The target is a DUF1694 domain-containing protein from Vagococcus.

Target sequence: MKHNKDINNYIQKEFSGTNNFKQSEKNQYLGVLVERIYILIKKSDVNNKAYQTTIENIIANNPGGKIKINADLEMKSRLTFIKIAQKHNTPFTLVDNDTSLDSTTQVAAIYHFEQPTHQDKIDVSEFTM

Starting minibinder: MDLTPEERRALEAIAAAARGRGFPAFPDLSRESLDRIVRRVLGARMAFRRRDGRREIEFVPLPQ

Folding the sequences together gives this model.
């Protein structure tokens, strides 16, 4: 919720000179800086078909991004987002944290760009249908 | 989608590689075989990367 507001941009600028803050943020979001996220879906929501459709429509209407997919998802869930990426000619990446560290990420998949997206909301569950 | 047994093994091996673990049930599955299956099944090429303590397997769509 608050990740989509100017506070995220402010926090990034305040701590942009330290890898520790960017590293912790990257660990939570599959290696992606929050400011570069267009939309994400949590593991708890990953099989929600309406949310899957919302993400697919966003990708179709806003091409040029990339999809990061949590490598720890079940095969069926991984295939869902791989198929979306394939259908829309979108590069995708399977991402895993080092297994020697406990993963705390709640994220299943992220559509992102290489530049700030300026999104007010990034969690698909918070989008108004 | 019905996957062949070979295709399912390849997709599981890819996921295991991304998690930093071998896929011990497929000792004979080579990188070349994975590349071939990925090209056929996904229309893509693979690149393996390690970034900031994460293992990543990037898939880039091939031209038609």
């Amino acid at each position: 919720m608050k990740h989509n507001k100017d506070i995220n941009n402010y926090i990034q600028k305040e701590f942009s000179g330290t890898n520790n803050f960017k590293q912790s943020e990257k660990n939570q979001y599959l290696g992606v800086l929050v400011e570069r996220i267009y939309i994400l879906i949590k593991k708890s929501d990953v099989n929600n078909k309406a949310y899957q459709t919302t993400i697919e429509n966003i990708i179709a209407n806003n091409p040029g991004g990339k999809i990061k997919i949590n490598a720890d998802l079940e095969m069926k869930s991984r295939l869902t987002f791989i198929k979306i990426a394939q259908k829309h000619n979108t590069p995708f990446t399977l991402v895993d944290n080092d297994t020697s560290l406990d993963s705390t990420t709640q994220v299943a998949a992220i559509y992102h760009f290489e530049q700030p997206t300026h999104q007010d909301k990034i969690d698909v569950s918070e989008f108004t249908m | 989608m019905d996957l062949t047994p070979e295709e399912r093994r390849a997709l599981e091996a890819i996921a295991a590689a991304a998690r930093g673990r071998g896929f011990p049930a497929f000792p004979d599955l080579s990188r070349e075989s994975l590349d071939r299956i990925v090209r056929r099944v996904l229309g893509a090429r693979m690149a393996f990367r390690r970034r900031d303590g994460r293992r990543e397997i990037e898939f880039v769509p091939l031209p038609q």

Every structure and binding outcome here is a computer prediction, and none has been measured experimentally.

## Trial 1: Helix and strand

Does Arg8Met/Ile57Val/Pro61Ala leave predicted binding unchanged? Binder Arg8 grazes target Met75, Ile57 makes a backbone hydrogen bond with target Leu94, and Pro61 rests against target Asn89, Thr90 and Pro91.

No, predicted binding goes up, and this becomes the baseline. Val57 keeps the backbone bond, Met8 only brushes target Met75, and Ala61 loses the proline's contacts. The binder shifts, bringing its Leu3 onto target Leu79 and its Arg55 into a salt bridge with target Asp96, which may explain the gain.

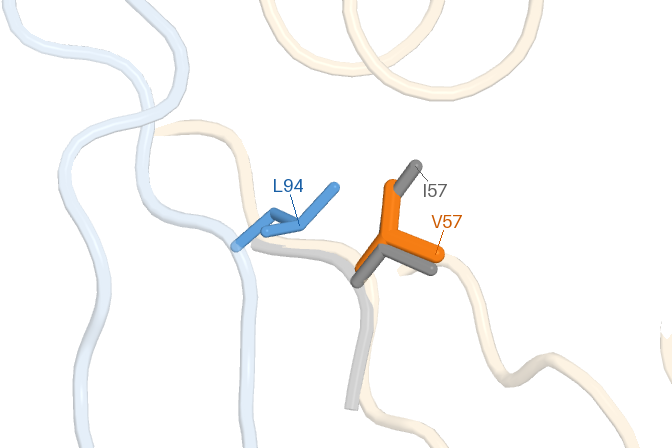
Ile57Val beside target Leu94, with the old side chain gray, the new one orange and target residues blue. In every panel, a dashed line is a polar contact in that particular model; only those that persist from model to model count as bonds in the text.

## Trial 2: Arginines and a ring

How does predicted affinity change with Arg19Leu/Arg55Met/Phe59Leu? The binder's arginines form salt bridges with target Asp72 and Asp96, respectively, while its Phe59 lies against target Phe92 and Leu94.

Predicted affinity falls sharply, and the baseline stays. No reliable bound arrangement emerges. Losing those charge pairs and an aromatic ring together is plausibly too costly.

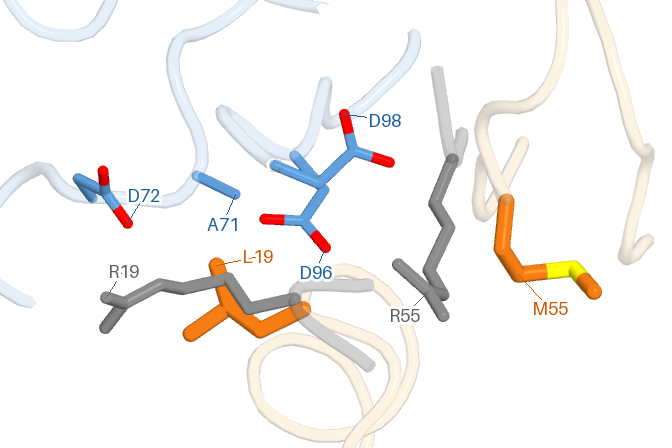
Arg19Leu and Arg55Met with target Ala71, Asp72, Asp96 and Asp98.

## Trial 3: Positions 50 and 61

Which way, if any, does Arg50Val/Ala61Pro move predicted binding? Neither binder residue has a lasting contact with the target.

Upward: predicted binding improves, and both mutations are kept. The restored Pro61 again meets target Asn89, Thr90 and Pro91, while Val50 grazes target Phe15. The binder also shifts, settling its Leu42 onto target Ile82. The added packing probably helps.

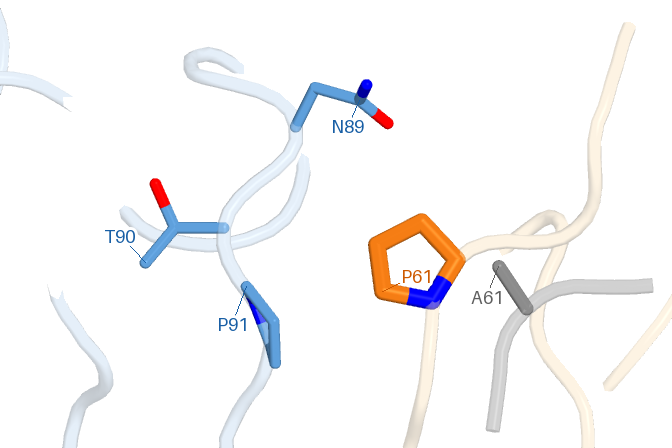
Ala61Pro with target Asn89, Thr90 and Pro91.

## Trial 4: Changing charges

Is Met8Arg/Arg21Glu/Val50Glu predicted to out-bind the baseline? Binder Met8 now sits on target Met75 and Leu79, Val50 brushes target Phe15, and Arg21 has no steady partner.

No, it falls far short in the prediction and is dropped. Arg8 only skims target Met75, and neither glutamate engages. The binder moves, losing its Arg19 salt bridge to target Asp72 and its Leu42 packing on target Ile82. A charged side chain likely suits the greasy patch less well than methionine.

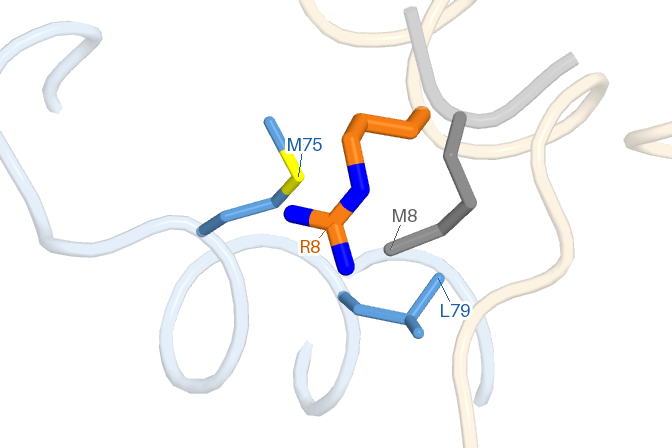
Met8Arg with target Met75 and Leu79.

## Trial 5: Along the second strand

Does Arg54Ser/Glu58Asp/Pro61Arg leave predicted binding where it is? Binder Arg54 hydrogen-bonds to target Asn27 and leans on target Val95. Glu58 skims target Phe92 and Thr93, and Pro61 covers target Asn89 through Pro91.

No, predicted binding drops steeply, so the baseline stands. Asp58 and Arg61 hydrogen-bond to target Thr93 and Asn89, respectively, but Ser54 loses touch and the binder shifts. The new bonds apparently cannot repay the lost contacts.

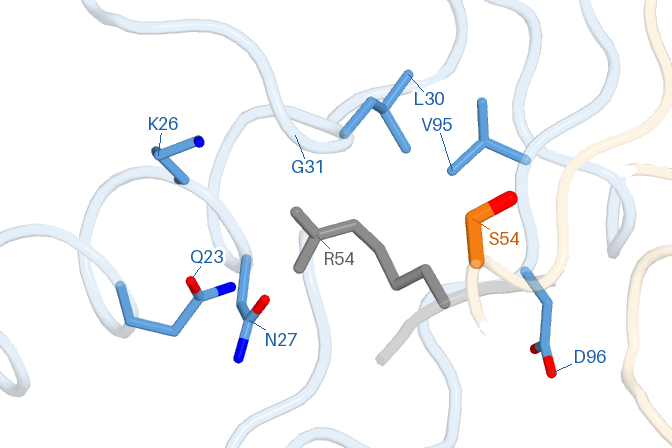
Arg54Ser amid target residues including Asn27, Val95 and Asp96.

## Trial 6: Side-chain size

What happens to predicted affinity with Leu11Tyr/Ala18Arg/Phe59Ile? Binder Leu11 rests on target Met75, Ala18 lightly touches target Ala71, Leu94 and Asp96, and Phe59 lies against target Phe92 and Leu94.

Predicted affinity falls a long way, and the mutations are discarded. The model cannot place the binder with confidence. Larger polar groups on the helix may fit poorly, and isoleucine may not replace the ring's broad surface.

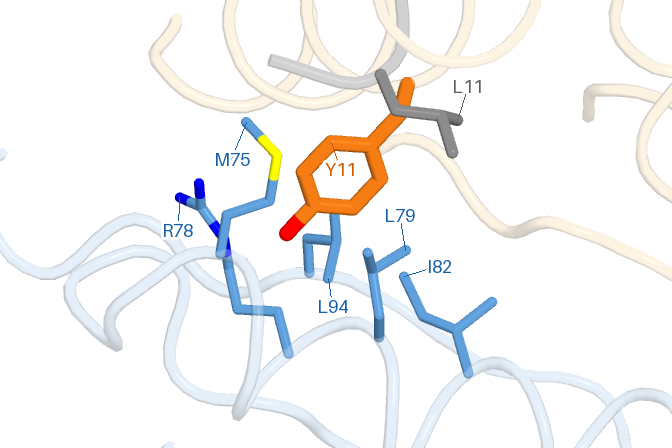
Leu11Tyr with target Met75, Arg78, Leu79, Ile82 and Leu94.

## Trial 7: Loop into strand

In which direction, if any, does Asp52Asn/Glu56Val/Val57Tyr push predicted binding? Binder Asp52 forms a salt bridge with target Lys26 and a backbone hydrogen bond to target Gln23. Glu56 lies on target Thr93 and Val95, and Val57 pairs with target Leu94's backbone.

Downward: predicted binding deteriorates badly, and the baseline remains. There is no dependable complex to inspect. Asparagine cannot sustain the salt bridge, and tyrosine may crowd the paired strands.

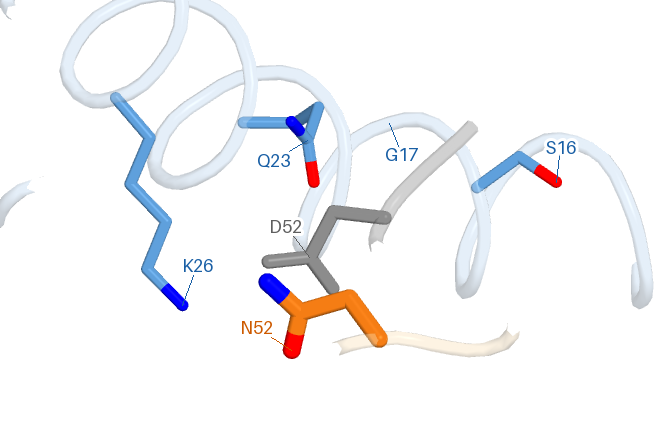
Asp52Asn with target Ser16, Gly17, Gln23 and Lys26.

## Trial 8: Positions 23 and 46

Can Phe23Leu/Met46Val beat the baseline's predicted binding? Neither binder residue steadily touches the target.

No, it falls short in the prediction and is set aside. Leu23 reaches target Ile7, Val46 stays out of contact, and binder Pro61 slips off target Thr90. These small changes do not clearly explain the decline.

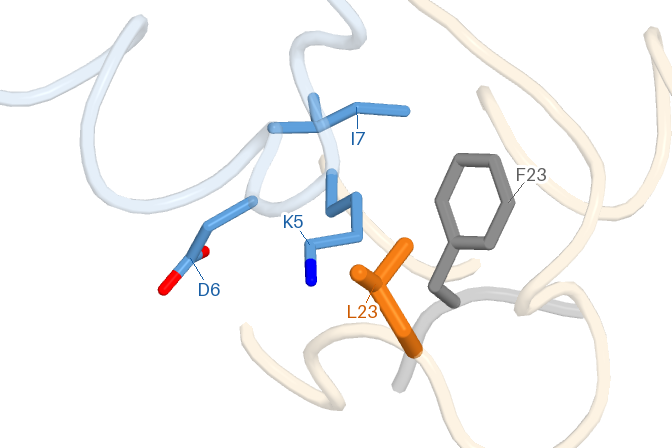
Phe23Leu with target Lys5, Asp6 and Ile7.

## Trial 9: Both helices and a strand

Is predicted binding unchanged by Glu12Arg/Glu32Ser/Val57Tyr? Binder Glu12 lies against target Met75, Glu32 has no steady partner, and Val57 bonds to target Leu94's backbone.

No, predicted binding goes down sharply, and nothing is kept. Arg12 and Tyr57 retain those contacts, but the binder shifts, pulling its Leu42 off target Ile82 and its Glu56 off target Val95. Tyrosine's bulk is again a suspect, as is repulsion between Arg12 and nearby target Arg78.

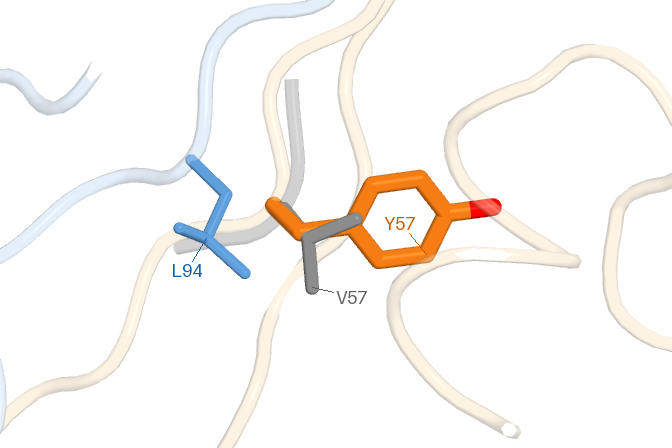
Val57Tyr beside target Leu94.

## Trial 10: Helix and loop

How does predicted affinity respond to Leu11Tyr/Arg19His/Asp52Gln? Binder Leu11 touches target Met75, while Arg19 and Asp52 form salt bridges with target Asp72 and Lys26, respectively.

Predicted affinity plunges, leaving the baseline in place. No credible docking results. Glutamine is neutral and histidine mostly so, which would undo those bridges, though the tyrosine may share the blame.

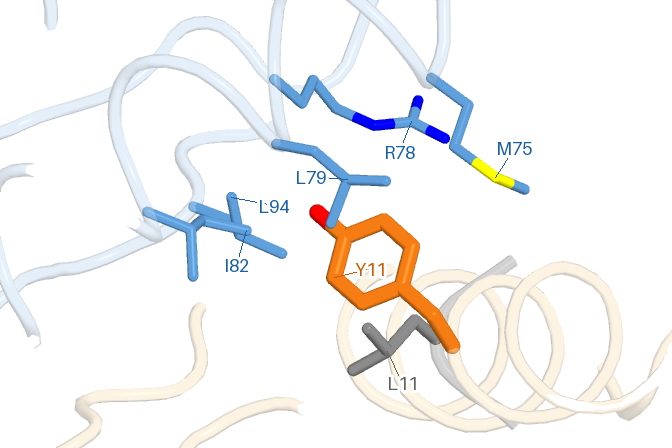
Leu11Tyr near target Met75, Arg78, Leu79, Ile82 and Leu94.

## Trial 11: Positions 8, 25 and 50

Which way, if any, does predicted binding go with Met8Arg/Ala25Pro/Val50Glu? Binder Met8 covers target Met75 and Leu79, Ala25 has no steady contact, and Val50 grazes target Phe15.

Downward: predicted binding is much weaker, and the variant is dropped. Arg8 again just brushes target Met75, Pro25 and Glu50 find no partner, and the binder shifts. The echo of trial 4 implicates Met8Arg, Val50Glu or both.

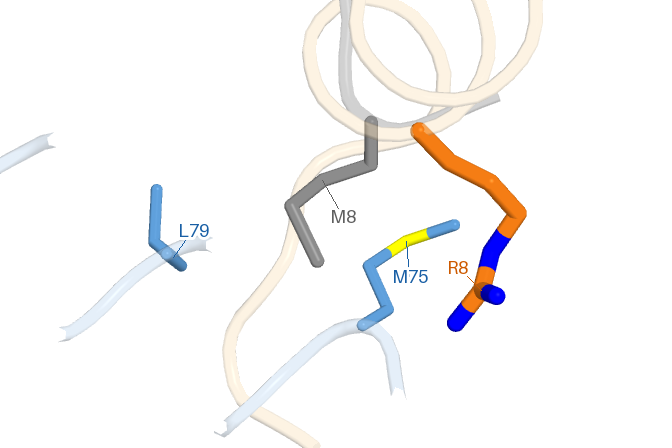
Met8Arg beside target Met75 and Leu79.

## Trial 12: Outside the contact surface

Is Glu7Asp/Phe23Leu/Pro24Glu/Val60Thr expected to out-bind the baseline? None of these binder residues holds a steady contact with the target.

Yes, it is predicted to bind better and becomes the baseline. The replacements make no lasting contacts either, so the interface offers no explanation. Phe23Leu also featured in trial 8's decline, suggesting that the accompanying mutations matter.

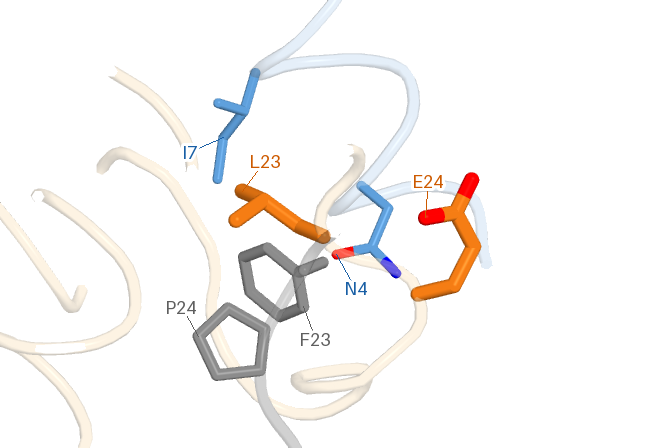
Phe23Leu and Pro24Glu with target Asn4 and Ile7.

## Trial 13: Charged residues

Does Glu24Leu/Arg31Gln/Arg51Lys/Glu56Lys leave predicted binding unchanged? Of these binder residues, only Glu56 steadily touches the target, at Thr93 and Val95.

No, predicted binding goes far down, and the baseline holds. The binder's placement becomes uncertain. Lys56 may be repelled by target Lys68, which paired with Glu56 in the starting design.

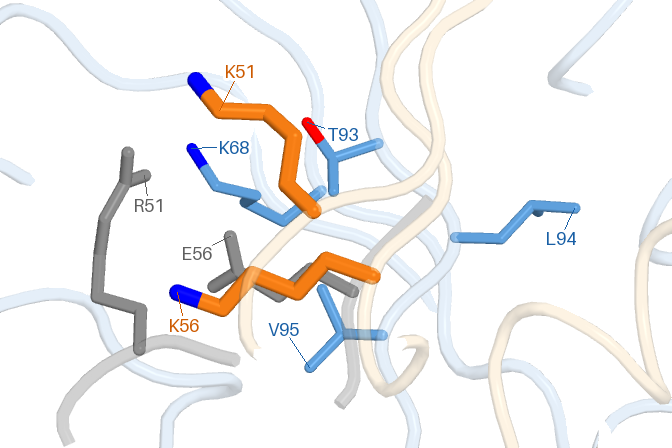
Glu56Lys and Arg51Lys with target Lys68, Thr93, Leu94 and Val95.

## Trial 14: Loop, helix and strand

What does Leu23Phe/Leu29Asn/Leu42Ile/Arg54Lys do to predicted affinity? Binder Leu23 and Leu29 lack steady contacts. Leu42 nestles against target Ile82 and Phe92, and Arg54 bonds to target Asn27 while lying across target Val95 and Asp96.

Predicted affinity falls heavily, and none is carried forward. No trustworthy complex appears. Lysine keeps the charge but lacks arginine's flat hydrogen-bonding tip, and isoleucine branches differently from leucine. Either could matter, as could Asn29 disturbing the binder's fold.

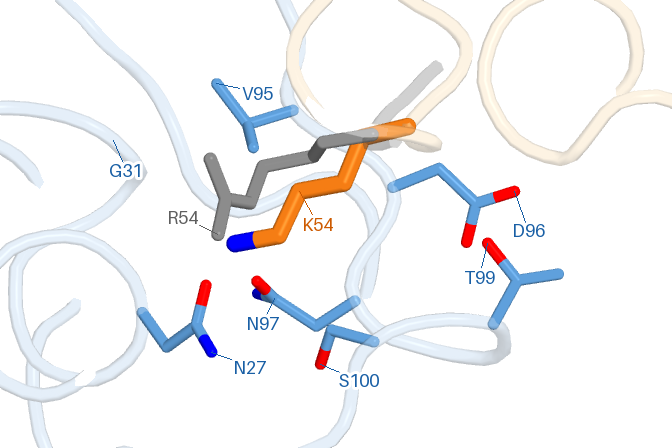
Arg54Lys among target residues including Asn27, Val95 and Asp96.

## Trial 15: Positions 29 and 55

In which direction, if any, does Leu29Ala/Arg55Trp take predicted binding? Binder Leu29 has no steady target contact, while Arg55 holds target Asp96 through a backbone bond, packing and a salt bridge.

Downward: predicted binding deteriorates greatly, so the baseline stays. Trp55 keeps only the backbone bond, and binder Met8 and Leu42 lose target Met75 and Phe92, respectively. The missing salt bridge is a likely cause, though Ala29 might also loosen the fold.

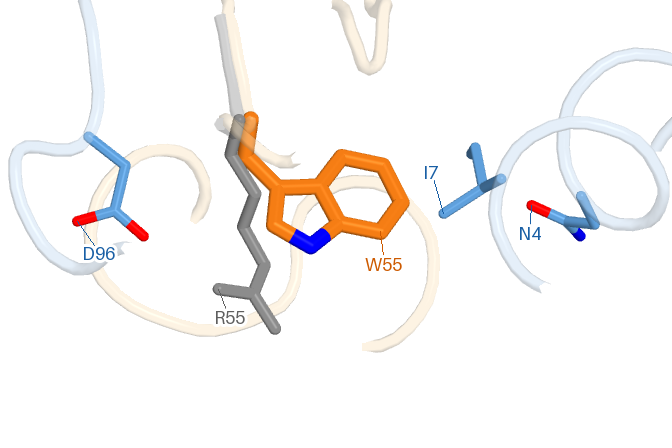
Arg55Trp with target Asn4, Ile7 and Asp96, the old binder overlaid on the new pose.

## Trial 16: Hydrophobic swaps

Can Leu3Met/Leu11Phe/Phe26Leu out-bind the baseline in the prediction? Binder Leu3 rests on target Leu79, Leu11 rests on target Met75, and Phe26 has no steady partner.

No, predicted binding roughly ties, and the baseline is retained. Met3 and Phe11 keep the same partners, suggesting that this patch accepts different greasy shapes. If Tyr11 hurt earlier, its hydroxyl is a likelier cause than its ring.

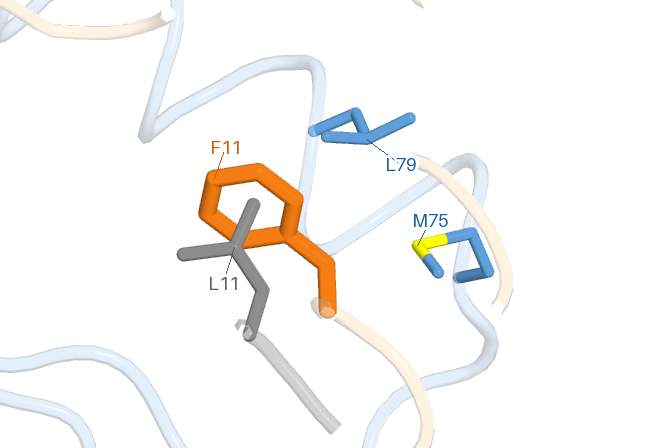
Leu11Phe with target Met75 and Leu79.

## What this target wants

The best design comes from trial 12 and is predicted to bind far better than the start, with a confidently modelled interface. It carries Glu7Asp/Arg8Met/Phe23Leu/Pro24Glu/Arg50Val/Ile57Val/Val60Thr.

Final sequence: MDLTPEDMRALEAIAAAARGRGLEAFPDLSRESLDRIVRRVLGARMAFRVRDGRREVEFTPLPQ

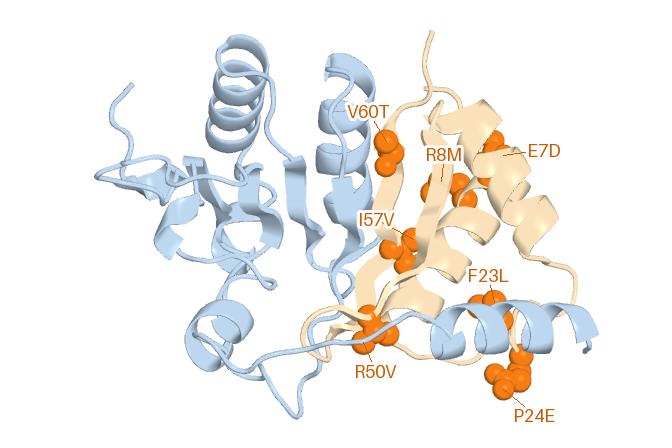
The final complex, with the target pale blue, the binder pale orange and side chains that differ from the start as orange spheres.

Every trial combines mutations, so preferences at single positions are inferences. The predictions favor a binder strand whose residues 55, 57 and 59 pair with the backbone of target Asp96, Leu94 and Phe92, with a compact side chain at 57, phenylalanine at 59 and proline at 61. They also favor hydrophobic side chains at binder positions 3, 8 and 11 over target Met75 and Leu79, and leucine at 42 against target Ile82 and Phe92.

Around that packing, the favored polar pairs are binder Glu12 with target Arg78, Arg19 with target Asp72, Asp52 with target Lys26, Arg54 with target Asn27, and Arg55 with target Asp96. The predictions argue against removing or reversing those binder charges, and against arginine at 8, glutamate at 50, lysine at 56 and tyrosine at 11 or 57.